User: What is the target, and where does the binder sit on it?

Target: MAFPIELTRRAERDLAHIAKFVEVQLHQAASDWFVGLTDTILSLRHLPKRGSLVAGKSGRRQLFYGSKPHVYKVIYVVNDTAGKVTILQVRHGARRPIR

Starting nanobody: QVQLVESGGGLVQAGGSLRLSCAASGFTSSVWRMEWYRQAPGKEREGVATILSIGHGTRYADSVKGRFTISRDNAKNTVYLQMNSLKPEDTAVYYCNVITYSASTGVQEYWGQGTQVTVSA

The predicted pose of the binder on its target:
Amino acid sequence: MAFPIELTRRAERDLAHIAKFVEVQLHQAASDWFVGLTDTILSLRHLPKRGSLVAGKSGRRQLFYGSKPHVYKVIYVVNDTAGKVTILQVRHGARRPIR
Amino acid sequence: QVQLVESGGGLVQAGGSLRLSCAASGFTSSVWRMEWYRQAPGKEREGVATILSIGHGTRYADSVKGRFTISRDNAKNTVYLQMNSLKPEDTAVYYCNVITYSASTGVQEYWGQGTQVTVSA
């Protein structure tokens, strides 16, 4: 059973920023990397609860994509009642510490 | 409202060429990627070629590398698959696939109706 995937406005902006960053690269590896990110997000249509729970954030889950120094987190929730996945944000794993 | 219409299929002898087109209407500017898939009788649908909406990213199944080329014309919202050195095992229905994203629609996947490609020995 496939879950529809929704995006918040924040997630849409995050993806647009990442896409723009990839666009200015002039080699195949950056494009392959972006395809992998989009596949990772699309994979949440199936078995969406496989992402680890985010400590202290009830119901939020995360998946990691990439390898150091370019690891990104896909942060999302699963709404079982509505049968959908909502991507909340996509952020760089070491962008900045929380105060 | 997005409609995908494939064309360019047909019957061709082995070694020949065909060019498939996928015309998209109702297209949004938030396209992630466009792909060609194929399905032969009795087999699962398989990916053939991918082109990103951004950059110059293309990917191909190993079975078609060097023979097929995916390209796009952004002004016409059209994706092409140039198929050269065709083999009987390329016989299949070819489908266009588009994936879009936005906060208003989420992530959406659209499929065309398919176009038959038949390669005779």

Advisor: The target is a plasmid stabilization system protein from Terriglobus roseus, and the site spans a helical face and a neighbouring strand. The structures and every effect on binding are model predictions, with no experiment behind them. Numbering runs sequentially along each chain, without an antibody scheme.

In the nanobody's CDR1, W32 rests against target L15, F34, T38, I41 and L42, while R33 hydrogen-bonds to T38 and forms a salt bridge with D39. CDR2 covers the helical surface around F34 and V35, and CDR3 runs beside the strand carrying I5 and L7.

User: Binder E109, in CDR3, forms a salt bridge with target R45. What does E109->D do?

Advisor: The modelled interaction gets weaker, so the starting design remains the baseline. Aspartate keeps the bridge, but binder I54 loses target V22. The shorter side chain may pull the binder slightly out of place to reach R45.

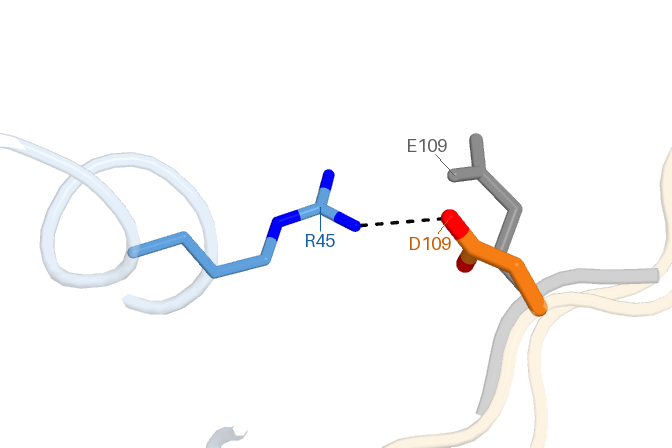
E109->D beside target R45, with the old side chain gray, the new one orange and target residues blue. The close-ups each come from a single predicted structure, whose polar contacts are dashed; the text goes by what most predictions agree on, which may be fewer bonds.

User: And E109->S, which removes the charge facing R45?

Advisor: Predicted binding is about the same, and the baseline stays. Serine has no lasting target contact, and the binder shifts, with W32 trading target L15 for L7. The bridge seems dispensable, perhaps because the repositioning makes up for it.

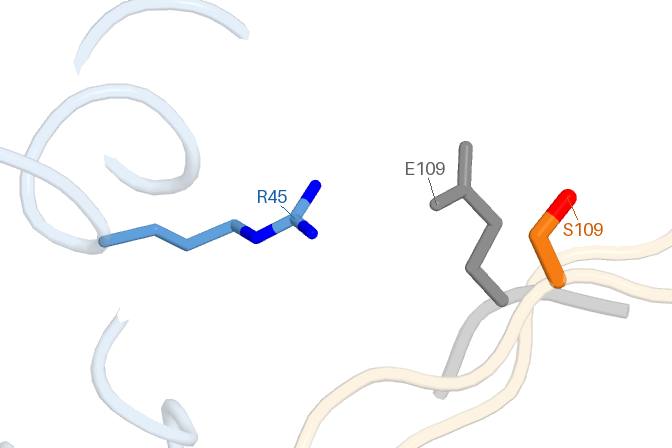
E109->S beside target R45.

User: Binder L52, in CDR2, lies against target S31, F34 and V35. How does L52->F fare?

Advisor: It makes the modelled interaction far weaker and is dropped. Phenylalanine retains only V35, and binder R33 loses its hydrogen bond to target T38. A rigid ring probably cannot settle where the smaller, branched leucine fits.

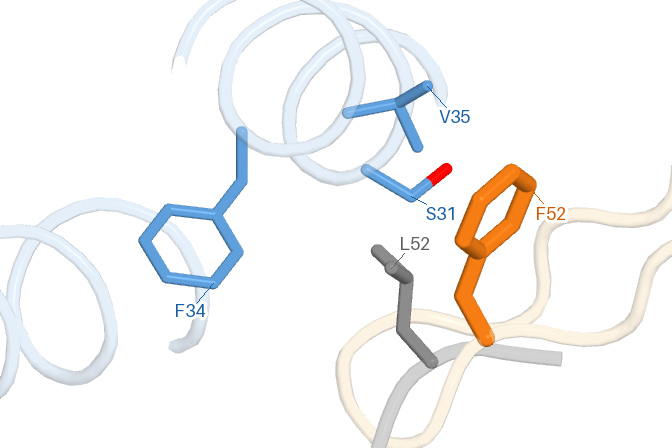
L52->F with target S31, F34 and V35.

User: Binder S102, in CDR3, only grazes target L7 and E12. What about S102->V?

Advisor: The modelled interaction is essentially unchanged, so serine stays. Valine brushes the same two residues. Nearby, binder V31 gains packing while W32 loses some, and these changes may cancel.

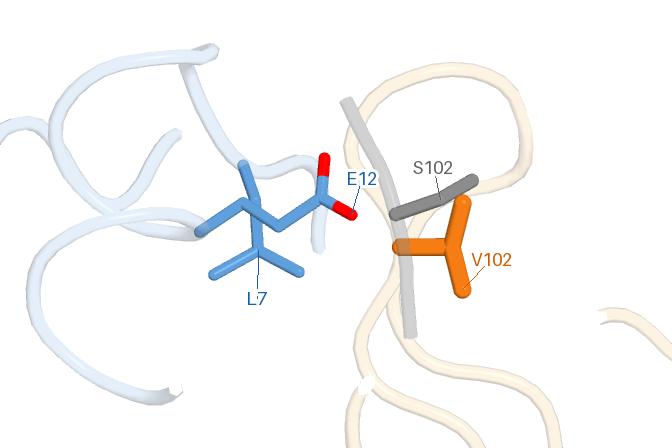
S102->V near target L7 and E12.

User: Binder G55, in CDR2, has no stable contact with the target. What happens with G55->S?

Advisor: This variant has a weaker modelled interaction and is set aside. Serine just skims target E23, while binder I54 loses V22 and binder G57 loses its backbone hydrogen bond to S31. Despite new contacts elsewhere, serine may disturb the loop while offering little of its own.

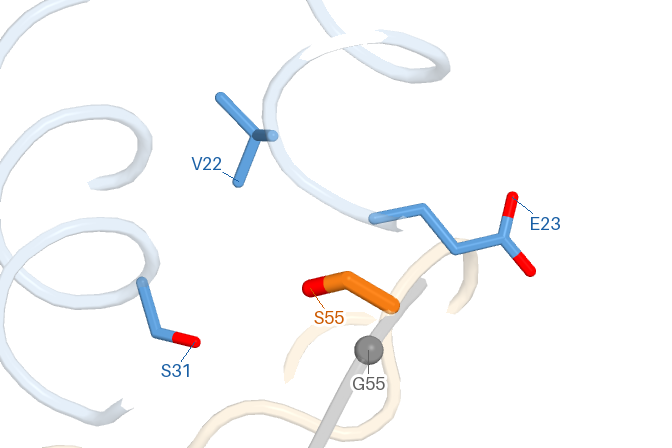
G55->S with target V22, E23 and S31.

User: Its neighbour I54 contacts target A19, V22 and F34. What does I54->W give?

Advisor: A weaker modelled interaction, so isoleucine stays. Tryptophan reaches L15, A19, F34 and T38, but binder W32 loses L15, and binder L52 and G57 lose S31. The large ring seems to take over surface its neighbours already use.

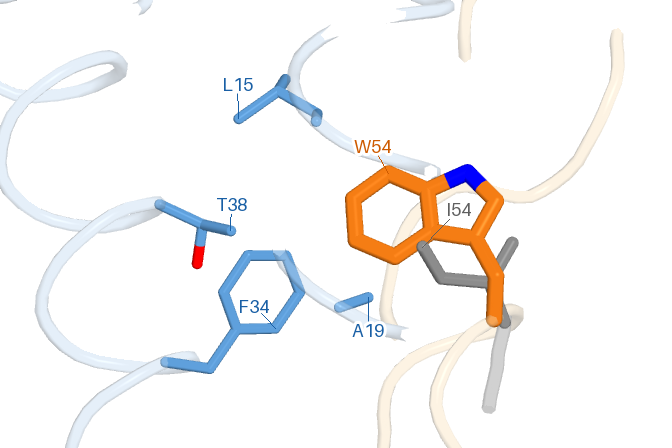
I54->W with target L15, A19, F34 and T38, the old binder overlaid on the new pose.

User: Binder S30, in CDR1, makes no persistent target contact. Does S30->A matter?

Advisor: Predicted binding hardly moves, and the baseline is unchanged. Alanine also stays clear of the target, suggesting that the hydroxyl contributes little.

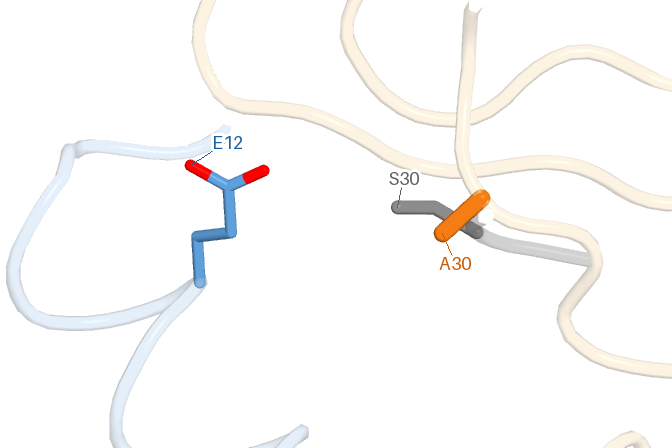
S30->A near target E12.

User: Binder A103, in CDR3, touches target R9 and E12, with a backbone hydrogen bond to E12. What about A103->L?

Advisor: The modelled interaction stays level, and alanine is retained. Leucine gives up those contacts and only brushes E6 and L7. The binder shifts, bringing its R33 onto target L42 and its T50 onto V35, which may offset the loss.

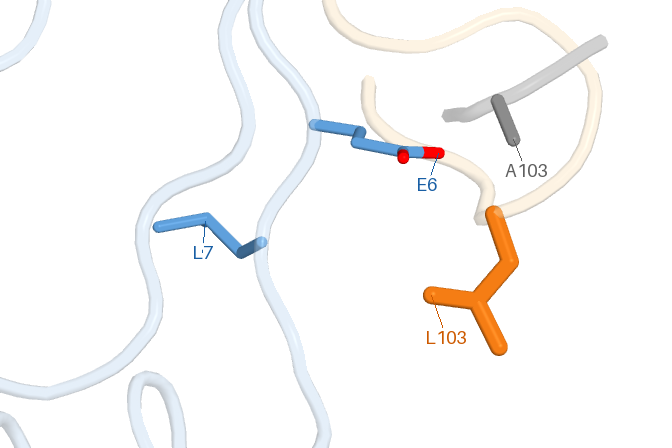
A103->L near target E6 and L7, the old binder overlaid on the new pose.

User: Back at binder S102, with its faint contact to L7 and E12, what does S102->N do?

Advisor: It leaves the modelled interaction much as it is and is not adopted. Asparagine finds no regular partner. The pose moves, with binder R33, T50 and L52 gaining packing as W32, L52 and I54 lose other contacts, apparently an even exchange.

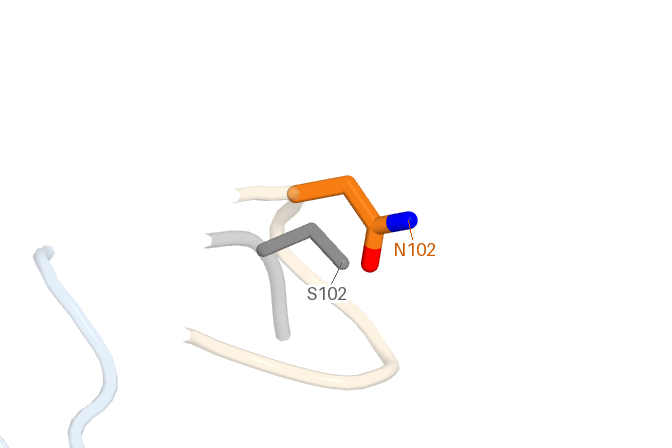
S102->N, with the old binder overlaid on the new pose.

User: Binder G106, in CDR3, lightly touches target I5, E6 and L7. How does G106->L turn out?

Advisor: The modelled interaction gets stronger, and this variant becomes the baseline. Leucine lies against target P4, E6 and K84, where the proline ring and the carbon portions of the charged side chains offer nonpolar surface. The pose shifts much as it does with S102->N, so the gain probably comes from leucine covering a patch that glycine cannot.

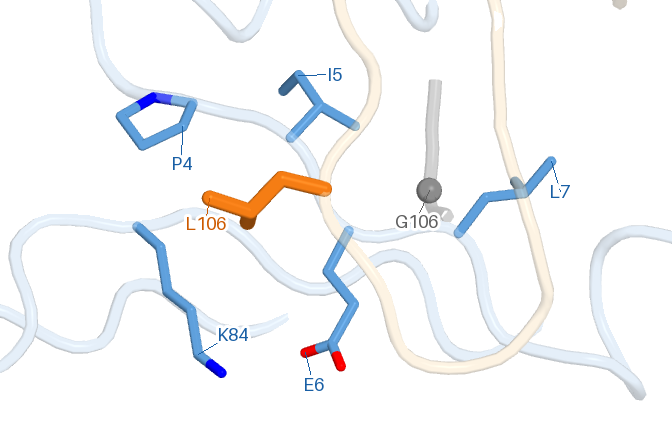
G106->L with target P4, I5, E6, L7 and K84.

User: Binder S104, in the same loop, now skims target E6 and L7. What about S104->K?

Advisor: There is no real change in the modelled interaction, so serine remains. Lysine forms no lasting contact, even with acidic E6 nearby, and probably faces solvent.

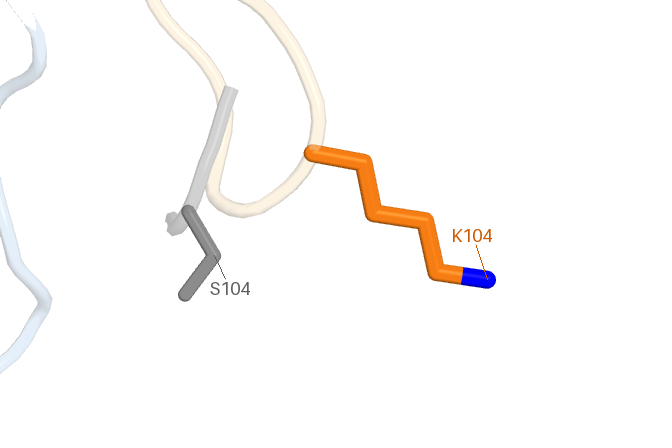
S104->K, with the old binder overlaid on the new pose.

User: Binder L106 rests on target P4, E6 and K84. What does L106->I change?

Advisor: Very little in predicted binding, and leucine stays in the baseline. Isoleucine holds P4 and K84 but loses E6. Nonpolar bulk seems to matter more here than the exact branching.

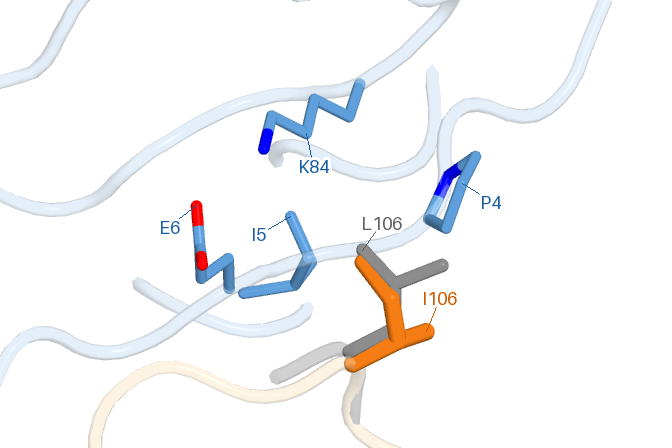
L106->I with target P4, I5, E6 and K84.

User: Binder V107, in CDR3, packs against target I5, and their backbones share a hydrogen bond. What happens with V107->L?

Advisor: This strengthens the modelled interaction and joins G106->L in the baseline. Leucine keeps both I5 contacts and reaches L7. Binder T105 also gains a hydrogen bond to target E6 and a backbone bond with L7. The extra length likely seats CDR3 better along the strand, outweighing some lost packing in the other loops.

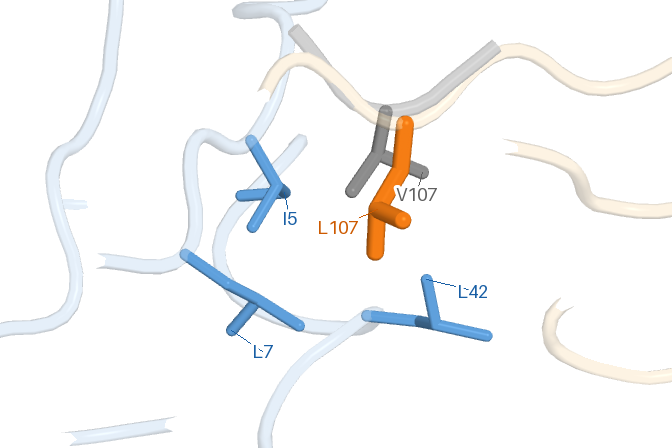
V107->L with target I5, L7 and L42.

User: Binder E109 still pairs with target R45. What does E109->R do?

Advisor: The modelled interaction weakens, so glutamate stays. The bridge is gone, and arginine merely brushes target L42. Since serine is tolerated on the earlier baseline, the likelier cost is placing a bulky positive group near R45.

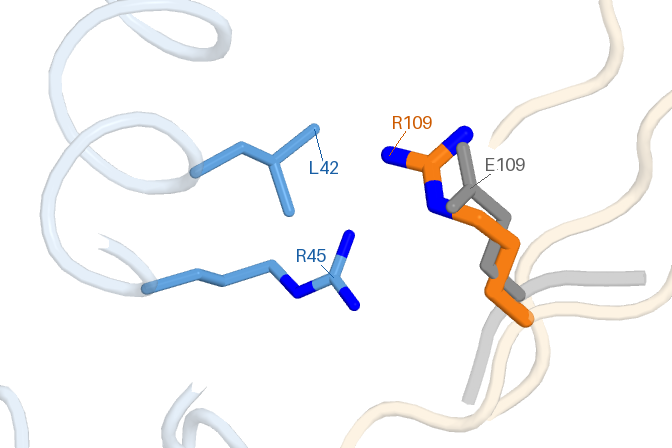
E109->R with target L42 and R45.

User: Binder L107 contacts target I5 and L7 and keeps the backbone bond to I5. How about L107->W?

Advisor: The modelled interaction becomes much weaker, and leucine is kept. Tryptophan holds on to I5 but leaves L7 for L42 and R45. Binder T105 loses both its hydrogen bonds, and binder L106 exchanges E6 for K84. The ring probably levers the loop away from the strand.

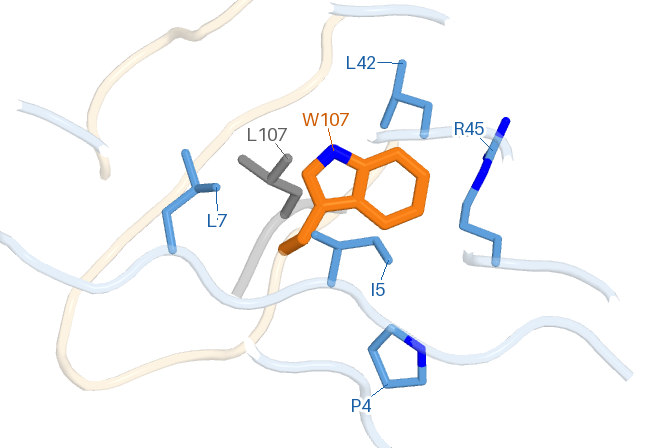
L107->W with target P4, I5, L7, L42 and R45.

User: In the current pose, binder G55 grazes target A19 and E23. What does G55->R give?

Advisor: A stronger modelled interaction, and the substitution enters the baseline. Arginine lies along target A19, K20 and Q25 and hydrogen-bonds to Q25. Its length probably lets it reach surface that serine cannot, though the two are judged on different baselines. No salt bridge to E23 appears, so charge pairing is not the evident explanation.

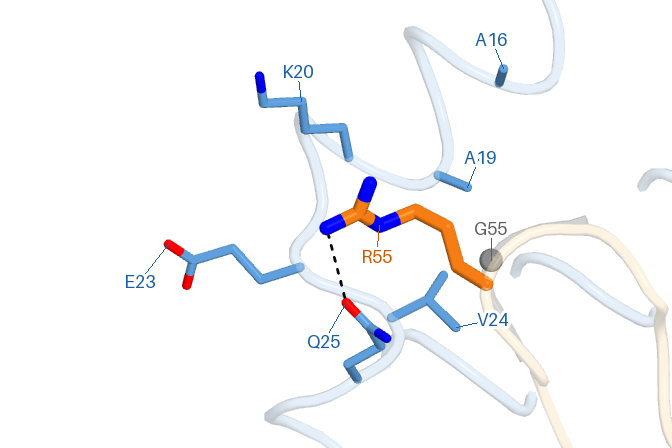
G55->R with target A16, A19, K20, E23, V24 and Q25.

User: Binder L52 now sits against target F34, V35 and T38. What does L52->F do in this setting?

Advisor: Once again the modelled interaction is far weaker, and the baseline stands. Phenylalanine keeps F34 and T38 but loses V35, while binder R33 loses L42 and binder I54 loses F34. A similar result in both settings suggests that the ring is too bulky for this spot.

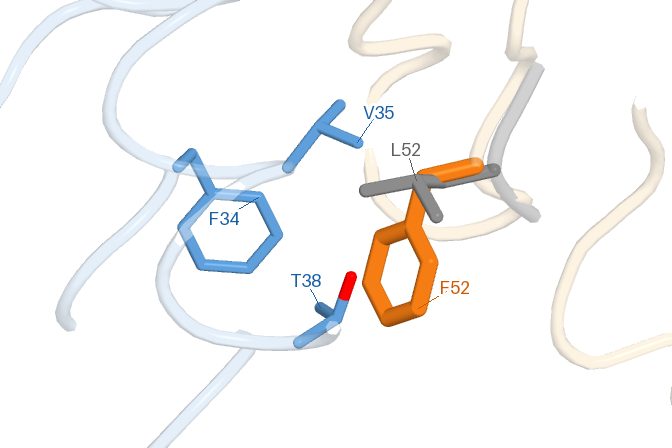
L52->F with target F34, V35 and T38.

User: Which design is best overall?

Advisor: The one carrying G55->R/G106->L/V107->L. Its modelled interaction is far stronger than the starting design's, and its interface is predicted with confidence.

Final sequence: QVQLVESGGGLVQAGGSLRLSCAASGFTSSVWRMEWYRQAPGKEREGVATILSIRHGTRYADSVKGRFTISRDNAKNTVYLQMNSLKPEDTAVYYCNVITYSASTLLQEYWGQGTQVTVSA

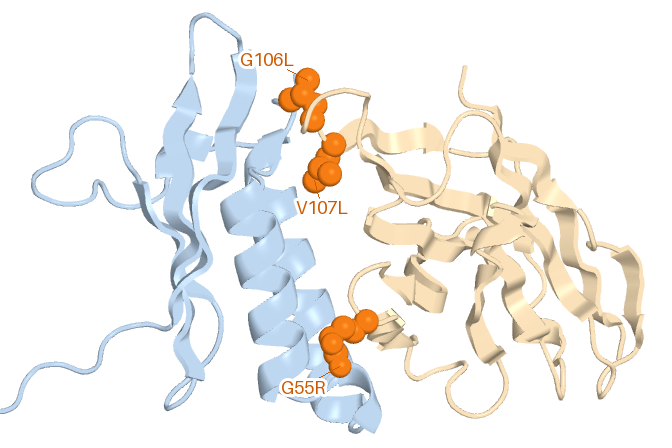
The final complex, with the target pale blue, the binder pale orange and the side chains that differ from the start as orange spheres.

User: What does this target want from a binder?

Advisor: The predictions favor a snug nonpolar centre with a grip on either side. In the centre, binder W32, L52 and I54 cover target L7, L15, F34, V35, T38 and L42, while binder R33 and R59 pair with target D39. W32 and these arginines are never varied, so their importance is inferred from contacts alone.

On the strand side, the predictions favor leucine or isoleucine at binder 106, against target P4, and leucine at 107, against I5, with backbone hydrogen bonds from binder 105 and 107 to the strand. On the helical side, they favor a long side chain that can hydrogen-bond at binder 55, where arginine reaches target Q25.

They disfavor aromatic rings at binder 52, 54 and 107, serine at 55, and aspartate or arginine at 109, where glutamate or serine serves. Binder positions 30, 102, 103 and 104 tolerate the substitutions tried without gaining from them. Added bulk is predicted to help where it covers free target surface and to hurt where it crowds existing contacts.